# Fitting an antibody to a YCII-related domain

A helical lysine stands out at this site, its charged tip and long aliphatic stem lying beside a phenylalanine. Nearby are a glutamate and a strand with exposed backbone. The target is a YCII-related domain-containing protein from Nitrososphaerota, possibly just one domain of it, and the binder is an antibody Fv. Every structure and binding effect described here is computed, not measured.

Target: MPYFVVLLETIAGVEPTQNQRRSHLDHLASLKARGILFASGRFKDGSGGLYILEAKNIEEARSLAESDPYVKFGLRRCTVKEWDRVY

Starting design: VH: QVQLVQSGGEVKKPGASVKVSCKASGYTFTDYAISWVRQAPGQGLEWMGWIYPYDGDTNYEQKFQGRVTMTTDTSTGTAYMELRSLTSDDTAVYYCARRYFISDEKQSAFFLFVWGQGTTVTVSS VL: DIQLTQSPDSLAVSLGERATINCKSSQSFLPSNDGYTDLAWYQQKPGQPPKLLIYWNSQRFSGVPDRFSGSGSGTDFTLTISSLQAEDVAVYYCQQLYGGTLTFGGGTKVDIK

Structure prediction before any mutation:
Amino acid sequence: MPYFVVLLETIAGVEPTQNQRRSHLDHLASLKARGILFASGRFKDGSGGLYILEAKNIEEARSLAESDPYVKFGLRRCTVKEWDRVY
Amino acid sequence: QVQLVQSGGEVKKPGASVKVSCKASGYTFTDYAISWVRQAPGQGLEWMGWIYPYDGDTNYEQKFQGRVTMTTDTSTGTAYMELRSLTSDDTAVYYCARRYFISDEKQSAFFLFVWGQGTTVTVSS
Amino acid sequence: DIQLTQSPDSLAVSLGERATINCKSSQSFLPSNDGYTDLAWYQQKPGQPPKLLIYWNSQRFSGVPDRFSGSGSGTDFTLTISSLQAEDVAVYYCQQLYGGTLTFGGGTKVDIK
């Protein structure tokens, strides 16, 4: 199963509410429960975070990323990149 | 061949409601948000909101909050937009459009690709 | 919320001449290197739905002729038609997404002089 990095970056003037942040965390918890969230974390400098998915292909990875409340509500800039895991 | 086919035009009286349908085909319906955009005669495009069929989440433009309801029927691949308490100012062509998400290694964007043919709603007193 | 202001409201250009359409955003909400993610251009011919021309500010959508180009950064963006043809008579709209809200410019009507 290929791996995909979902990079989420802050957008100037856009801050998620507490409820929106909770919804994002629920999305990540759901991915973890389905066994497709490999890793997730926030950047210490506050510029955003990333998570790593297992998905069939880039189209599925983009669909999973778009379902994230942070992405579908336009609260973060989202980039998705296939990742060749070597370790 | 992604397609969005909308219901036919309607004539309504002030105070009524209208519900426009948008039948999607050629793609996985639950994977993409559907935006609704209207255009009054001789005027520009006005975004009304979107619905995400996977979970039913919606985001409505402030102007329409409380008057609009967007829904989907995933079994038929159909999106709906209902606008209530119509006035003559609501006379417009109403479009559905699939919101497309694209990303590369540096950037992402959302834009409206594949539009329905439009549904003319006329509100006359 | 943001506003997109297009200028001019209408434009008459001779066949084969250059048409230039401007779009100004009320806010540079993009990160300095994010100009590709938030600006799109659409063409709308009479009686038809809009069609996507440009996304990421300058990327032509598949099948869009080379005479269409997008440029700009920050708050100021331009759509250029390098050699206007008869089928280019239309209204052109810019669009950005910010905080989950899509915003369209007011439109620029392009006619043949």

Numbering runs sequentially along each chain. Antibody residues are marked heavy or light; all others belong to the target. Initially, heavy CDR-H2 surrounds K72 and F73, CDR-H3 lies between the helical surface and the R77–K81 strand, and the light chain reaches R77, F73 and the loop around A12. Each candidate is compared with the parent, the best design so far.

## Candidate 1

We begin with heavy S103→D + light F29→E + light T37→E + light G99→A. Heavy S103 hydrogen-bonds to R62 and the V80 backbone. Light F29 grazes A12, light G99 grazes F73 and G74, and light T37 has no stable partner.

Predicted binding is reduced, and the parent stays. No reliable pose emerges, though a carboxylate might sit poorly against the strand's backbone.

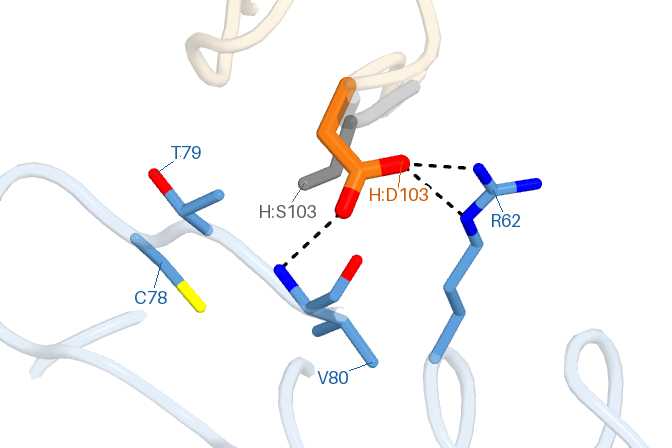
Heavy S103→D near R62 and V80, with the old side chain gray, the new one orange and target residues blue. Dashes in these pictures mark polar contacts in a single prediction; some don't hold up in repeat predictions, and the text doesn't count them.

## Candidate 2

In heavy D104→T + heavy Q107→A + light P31→F, the heavy residues only skim the strand around T79, while light P31 makes no lasting contact.

The modelled interaction gets weaker. The placement becomes uncertain, and such marginal contacts do not explain why.

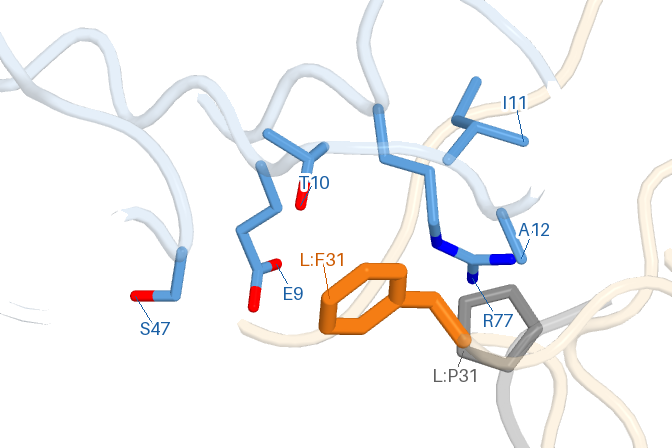
Light P31→F, with I11, A12 and R77.

## Candidate 3

Next comes heavy D31→T + heavy F101→L + light F29→L. Heavy D31 hydrogen-bonds to S63, heavy F101 rests against R62, E66 and C78, and light F29 brushes A12.

This candidate underperforms in silico and lacks a dependable pose. Leucine may cover the space between helix and strand less well than a flat ring.

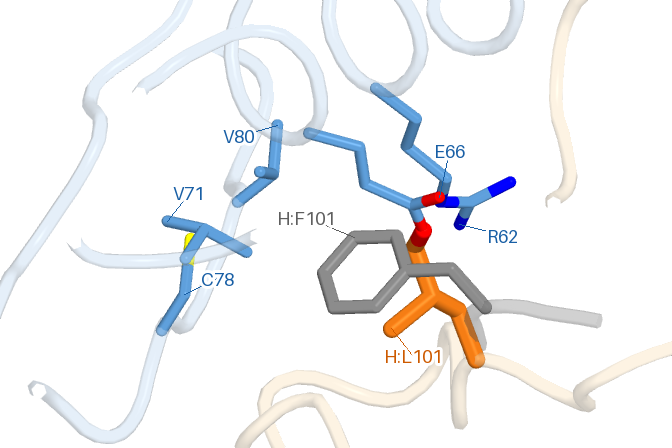
Heavy F101→L among R62, E66, V71 and C78.

## Candidate 4

Heavy S103→V + heavy D104→N + heavy F110→Y all fall in CDR-H3. The serine hydrogen-bonds to R62 and V80, the aspartate skims T79 and V80, and the phenylalanine leans on E66 and V71.

Predicted binding is greatly improved, and this becomes the parent. Heavy V103 nestles against R62, C78, T79 and V80, while heavy N104 and heavy E105 form backbone-to-backbone hydrogen bonds with V80. Heavy Y110 keeps its V71 packing and adds a hydrogen bond to that residue's backbone. Valine favors an extended chain and may help the loop pair with the strand, but the edits share the credit.

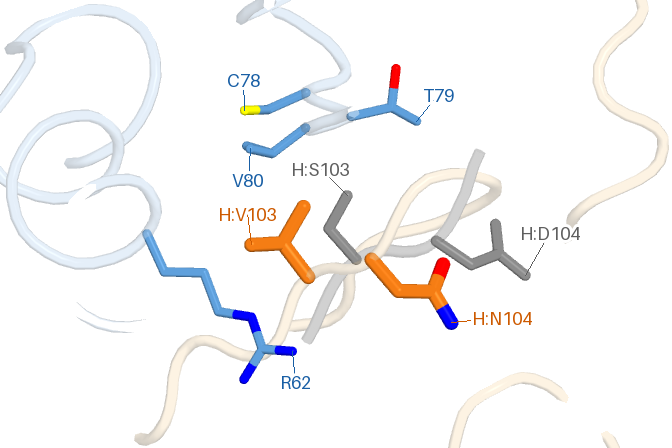
Heavy S103→V + heavy D104→N beside R62, C78, T79 and V80.

## Candidate 5

The edits are heavy Y52→D + light S32→D + light Y36→V + light G100→N. Heavy Y52 lies against K72, light G100 now just grazes F73 and G74, and the others lack steady partners.

The set is predicted to be severely damaging, with no trustworthy pose. Aspartate complements lysine's charge but probably cannot cover its stem as a ring does.

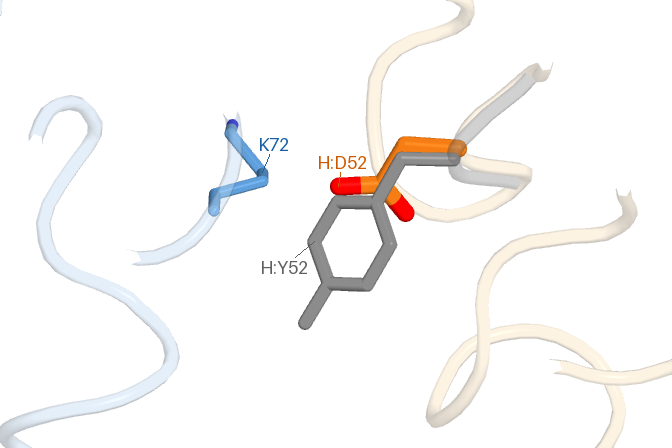
Heavy Y52→D near K72, overlaid on the parent's pose.

## Candidate 6

Heavy N104→T + heavy E105→P + light P31→F alters both residues bonded to the V80 backbone, plus a noncontacting proline. Heavy E105 also rests on K81.

The modelled interaction gets much weaker and its geometry is unresolved. Proline lacks a backbone NH and could disrupt the strand pairing.

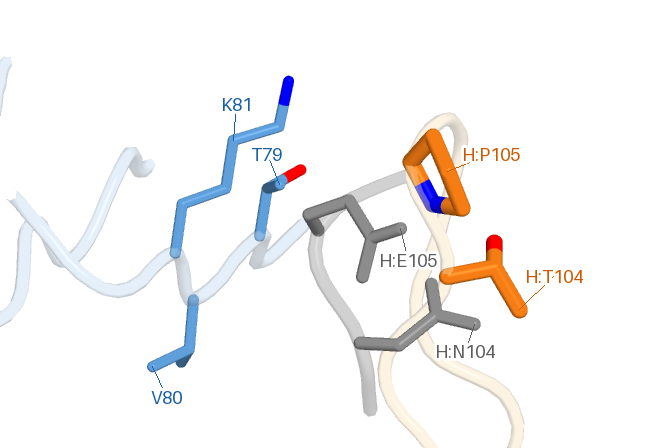
Heavy E105→P + heavy N104→T along T79, V80 and K81.

## Candidate 7

Here we have heavy D57→Y + heavy E105→L + light S32→T. Heavy D57 salt-bridges K72 and touches F73, heavy E105 engages V80 and K81, and light S32 holds nothing steadily.

This is computed to be strongly unfavorable. Without a credible pose, I can only suspect the removal of acids beside both lysines.

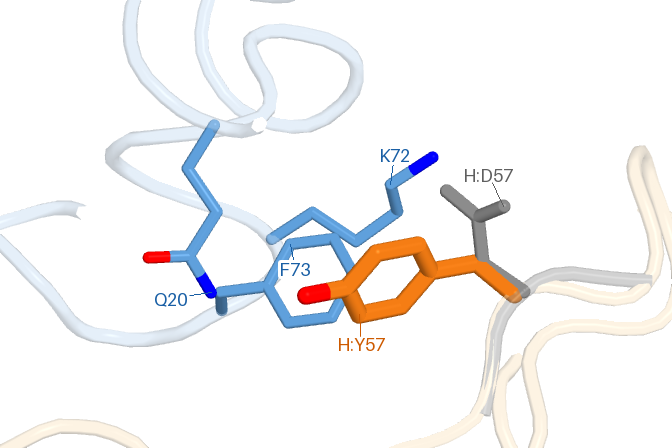
Heavy D57→Y near K72 and F73, overlaid on the parent's pose.

## Candidate 8

Consider heavy D57→E + heavy R99→G + heavy S108→I + light F29→I. Heavy D57 pairs with K72, heavy R99 and heavy S108 hydrogen-bond to the backbones of K72 and C78 respectively, and light F29 now brushes R77.

Predicted binding is sharply reduced, and no pose is convincing. Glutamate preserves the charge, but glycine and isoleucine offer no side-chain hydrogen bonds, which may matter more.

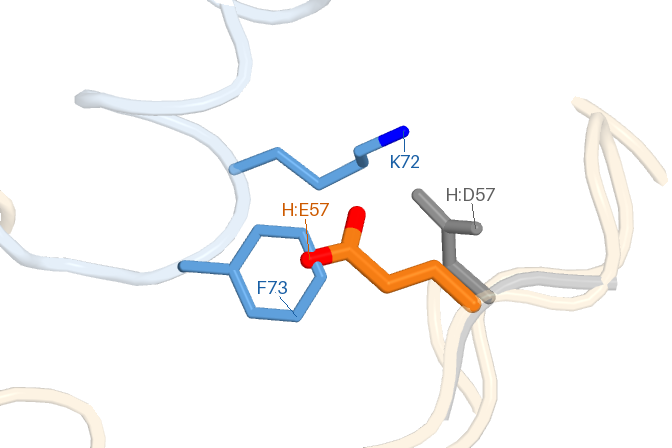
Heavy D57→E beside K72 and F73, overlaid on the parent's pose.

## Candidate 9

Heavy T30→D + heavy V103→G + heavy E105→G + heavy Y110→F changes a noncontacting threonine, the valine and glutamate lining the strand, and the tyrosine bonded to V71.

It underperforms badly in silico, without a settled orientation. Glycines probably loosen the loop and sacrifice packing, while phenylalanine lacks the hydroxyl.

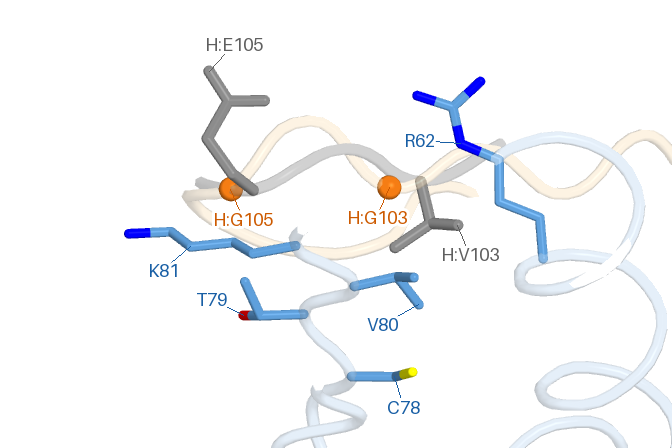
Heavy V103→G + heavy E105→G, with R62 and C78 through K81.

## Candidate 10

In heavy N104→V + heavy K106→H + heavy Y110→Q + light L30→Y, the asparagine bonds to V80 and the tyrosine to V71. The lysine skims T79, and the leucine I11 and R77.

The combination is computed to be highly unfavorable, leaving the pose in doubt. Glutamine can hydrogen-bond but may not replace the ring's packing.

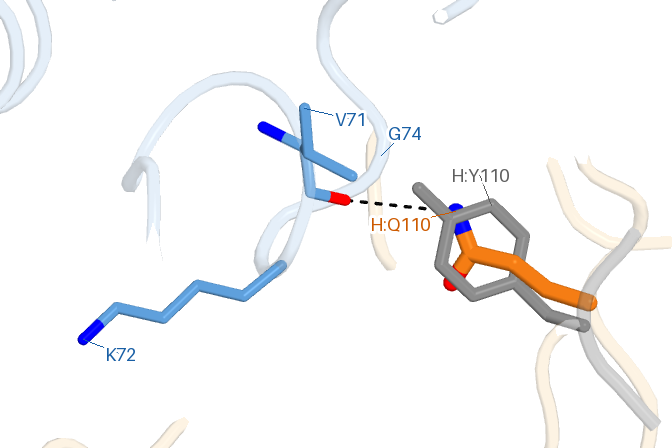
Heavy Y110→Q near V71, K72 and G74.

## Candidate 11

Heavy Y52→P + heavy S108→Y + light L30→A replaces the ring on K72, the serine bonded to C78 and a leucine grazing I11 and R77.

The modelled interaction gets far weaker, with no secure placement. Proline may leave K72 uncovered, and tyrosine could crowd the serine's spot.

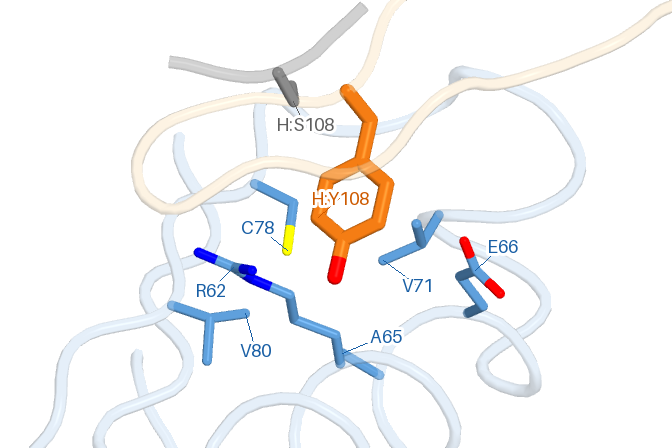
Heavy S108→Y, with E66, V71 and C78.

## Candidate 12

With heavy Y52→E + heavy D55→Q + heavy Q107→Y + light F29→D, both the ring and an acid contacting K72 change. The other positions lightly touch the strand.

Predicted binding is heavily reduced and the pose is indeterminate. Moving the acid to heavy position 52 probably cannot compensate for losing the ring.

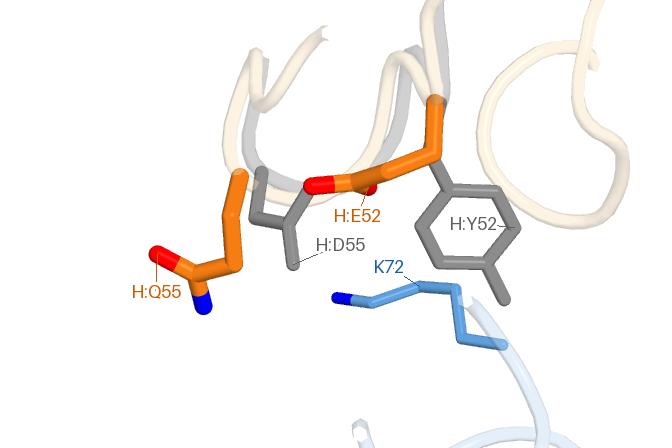
Heavy Y52→E + heavy D55→Q around K72, overlaid on the parent's pose.

## Candidate 13

Light F29→S + light Y36→L + light T37→S stays within CDR-L1. Of these, only light F29 reaches the target, brushing R77.

This trio is predicted to be very damaging and yields no reliable pose. Contacts do not explain it; these residues may support the loop's shape.

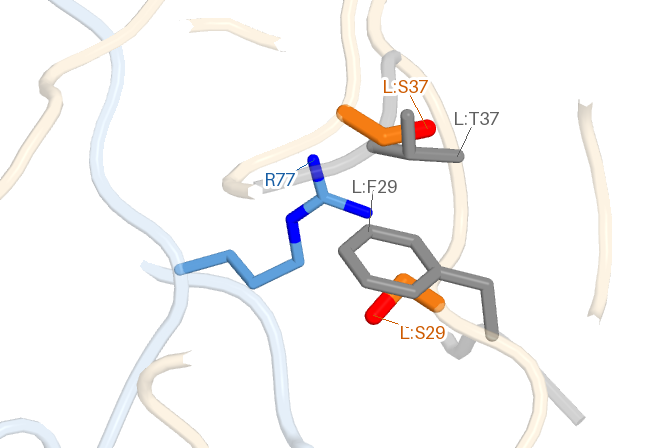
Light F29→S + light T37→S with R77, overlaid on the parent's pose.

## Candidate 14

Now take heavy T58→I + heavy F101→Y + heavy N104→L + light D34→E. Heavy T58 grazes F73, heavy F101 sits on E66, V71 and C78, heavy N104 bonds to V80, and light D34 salt-bridges R77.

The candidate underperforms by a wide margin in silico. Its pose is unclear, but the added hydroxyl might fit poorly near V71 and C78.

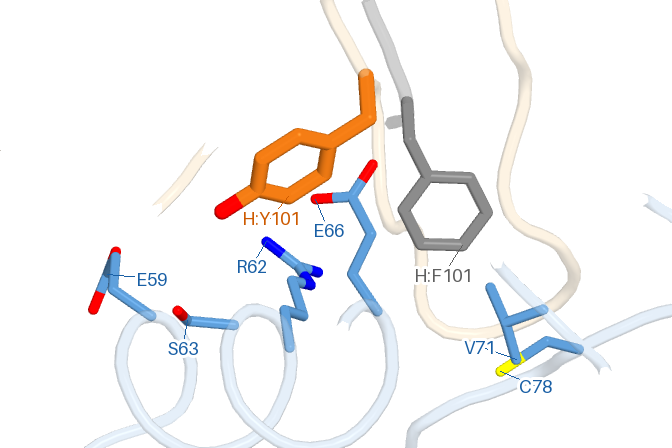
Heavy F101→Y among R62, E66, V71 and C78.

## Candidate 15

Heavy Y52→Q + heavy F101→Y + heavy V103→T + heavy E105→N involves the ring on K72, the ring on V71 and C78, and the valine and glutamate along the strand.

Again the modelled interaction gets much weaker, without a dependable pose. Threonine mimics valine's shape, so added polarity at packed positions is one possible cause.

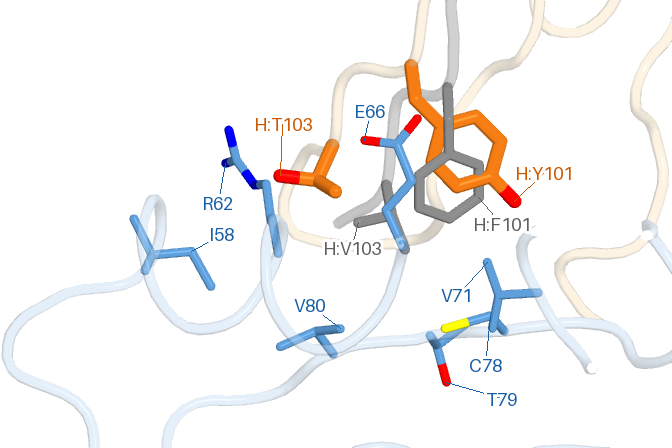
Heavy F101→Y + heavy V103→T near R62, C78 and V80, overlaid on the parent's pose.

## Candidate 16

In heavy D55→N + light L30→I + light D34→F + light L97→F, the aspartates salt-bridge K72 and R77 respectively. Light L30 skims I11 and R77, and light L97 skims G74.

Predicted binding is reduced, though a pose survives. Heavy N55 merely brushes K72, light I30 and light F34 hold no steady contact, and light F97 still only skims G74. Heavy V103 also loses C78, and heavy E105 its V80 bond. The missing charge pairs plausibly contribute.

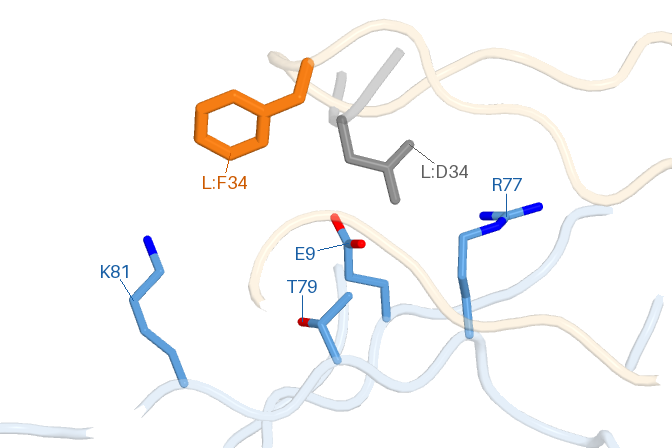
Light D34→F, with R77, T79 and K81.

## Candidate 17

Heavy N104→D + heavy E105→S + light L30→F + light Y36→K revisits the pair bonded to V80, along with a leucine near R77 and a noncontacting tyrosine.

The result is computed to be strongly unfavorable, and the placement is unreliable. Although the V80 bonds use backbone, the side chains may set the loop's conformation.

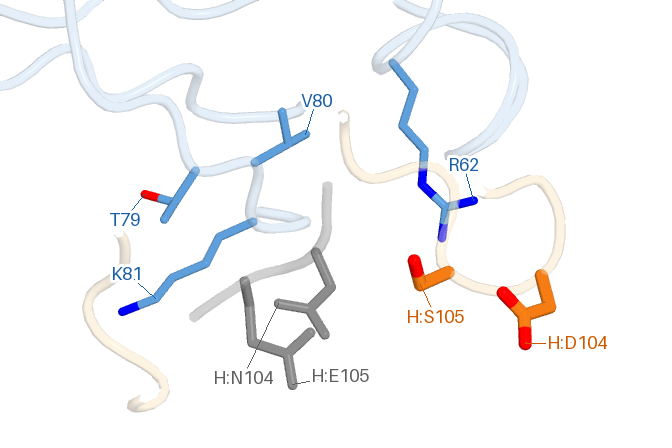
Heavy E105→S + heavy N104→D near V80 and K81, overlaid on the parent's pose.

## Candidate 18

The edits are heavy D31→T + heavy Y32→K + heavy Q107→A + light P31→F. In the parent, only heavy Q107 touches the target, glancing off C78 and T79.

This candidate outperforms the parent in silico and is carried forward. Heavy K32 forms a salt bridge with E66, which heavy T31 brushes. Heavy A107 still skims the strand, and light F31 finds no steady partner. The charge pair is the likeliest explanation, although it is never tested alone. The other edits all appeared in weaker candidates, so a losing combination does not condemn each member.

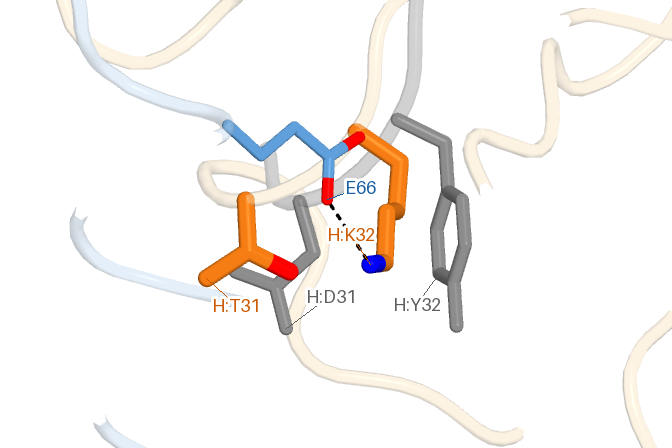
Heavy Y32→K + heavy D31→T beside E66.

## What this target wants

The best design is candidate 18, which retains the edits of candidate 4. Its predicted binding is greatly improved over the start, and its modelled interface carries moderate confidence.

Final design: VH: QVQLVQSGGEVKKPGASVKVSCKASGYTFTTKAISWVRQAPGQGLEWMGWIYPYDGDTNYEQKFQGRVTMTTDTSTGTAYMELRSLTSDDTAVYYCARRYFIVNEKASAYFLFVWGQGTTVTVSS VL: DIQLTQSPDSLAVSLGERATINCKSSQSFLFSNDGYTDLAWYQQKPGQPPKLLIYWNSQRFSGVPDRFSGSGSGTDFTLTISSLQAEDVAVYYCQQLYGGTLTFGGGTKVDIK

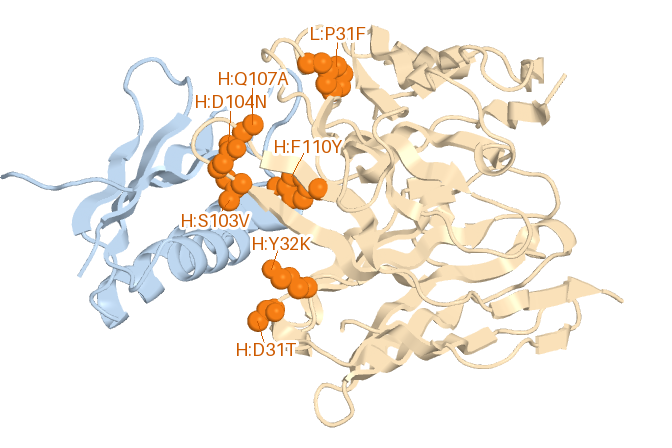
The final complex, with the target pale blue, the binder pale orange and side chains changed from the start as orange spheres.

The predictions favor surrounding K72 and F73 with aromatics and acids: heavy W50 and heavy Y52 for packing, heavy D55 and heavy D57 for the lysine's charge. They favor a positive partner for E66 at heavy 32, phenylalanine at heavy 101 and tyrosine at heavy 110 against V71.

Along the strand, they favor a compact hydrophobe at heavy 103, heavy N104 and heavy E105 pairing with the V80 backbone, and a small hydrogen-bonding residue at heavy 108. Heavy R99, light Y98 and light G100 secure backbone at K72, A12–G13 and F73 respectively.

Since edits always come in groups, the cautions are inferences: avoid stripping rings or acids from around K72, putting glycine or proline into the strand-pairing stretch, or assuming that CDR-L1 residues with little contact are free to change.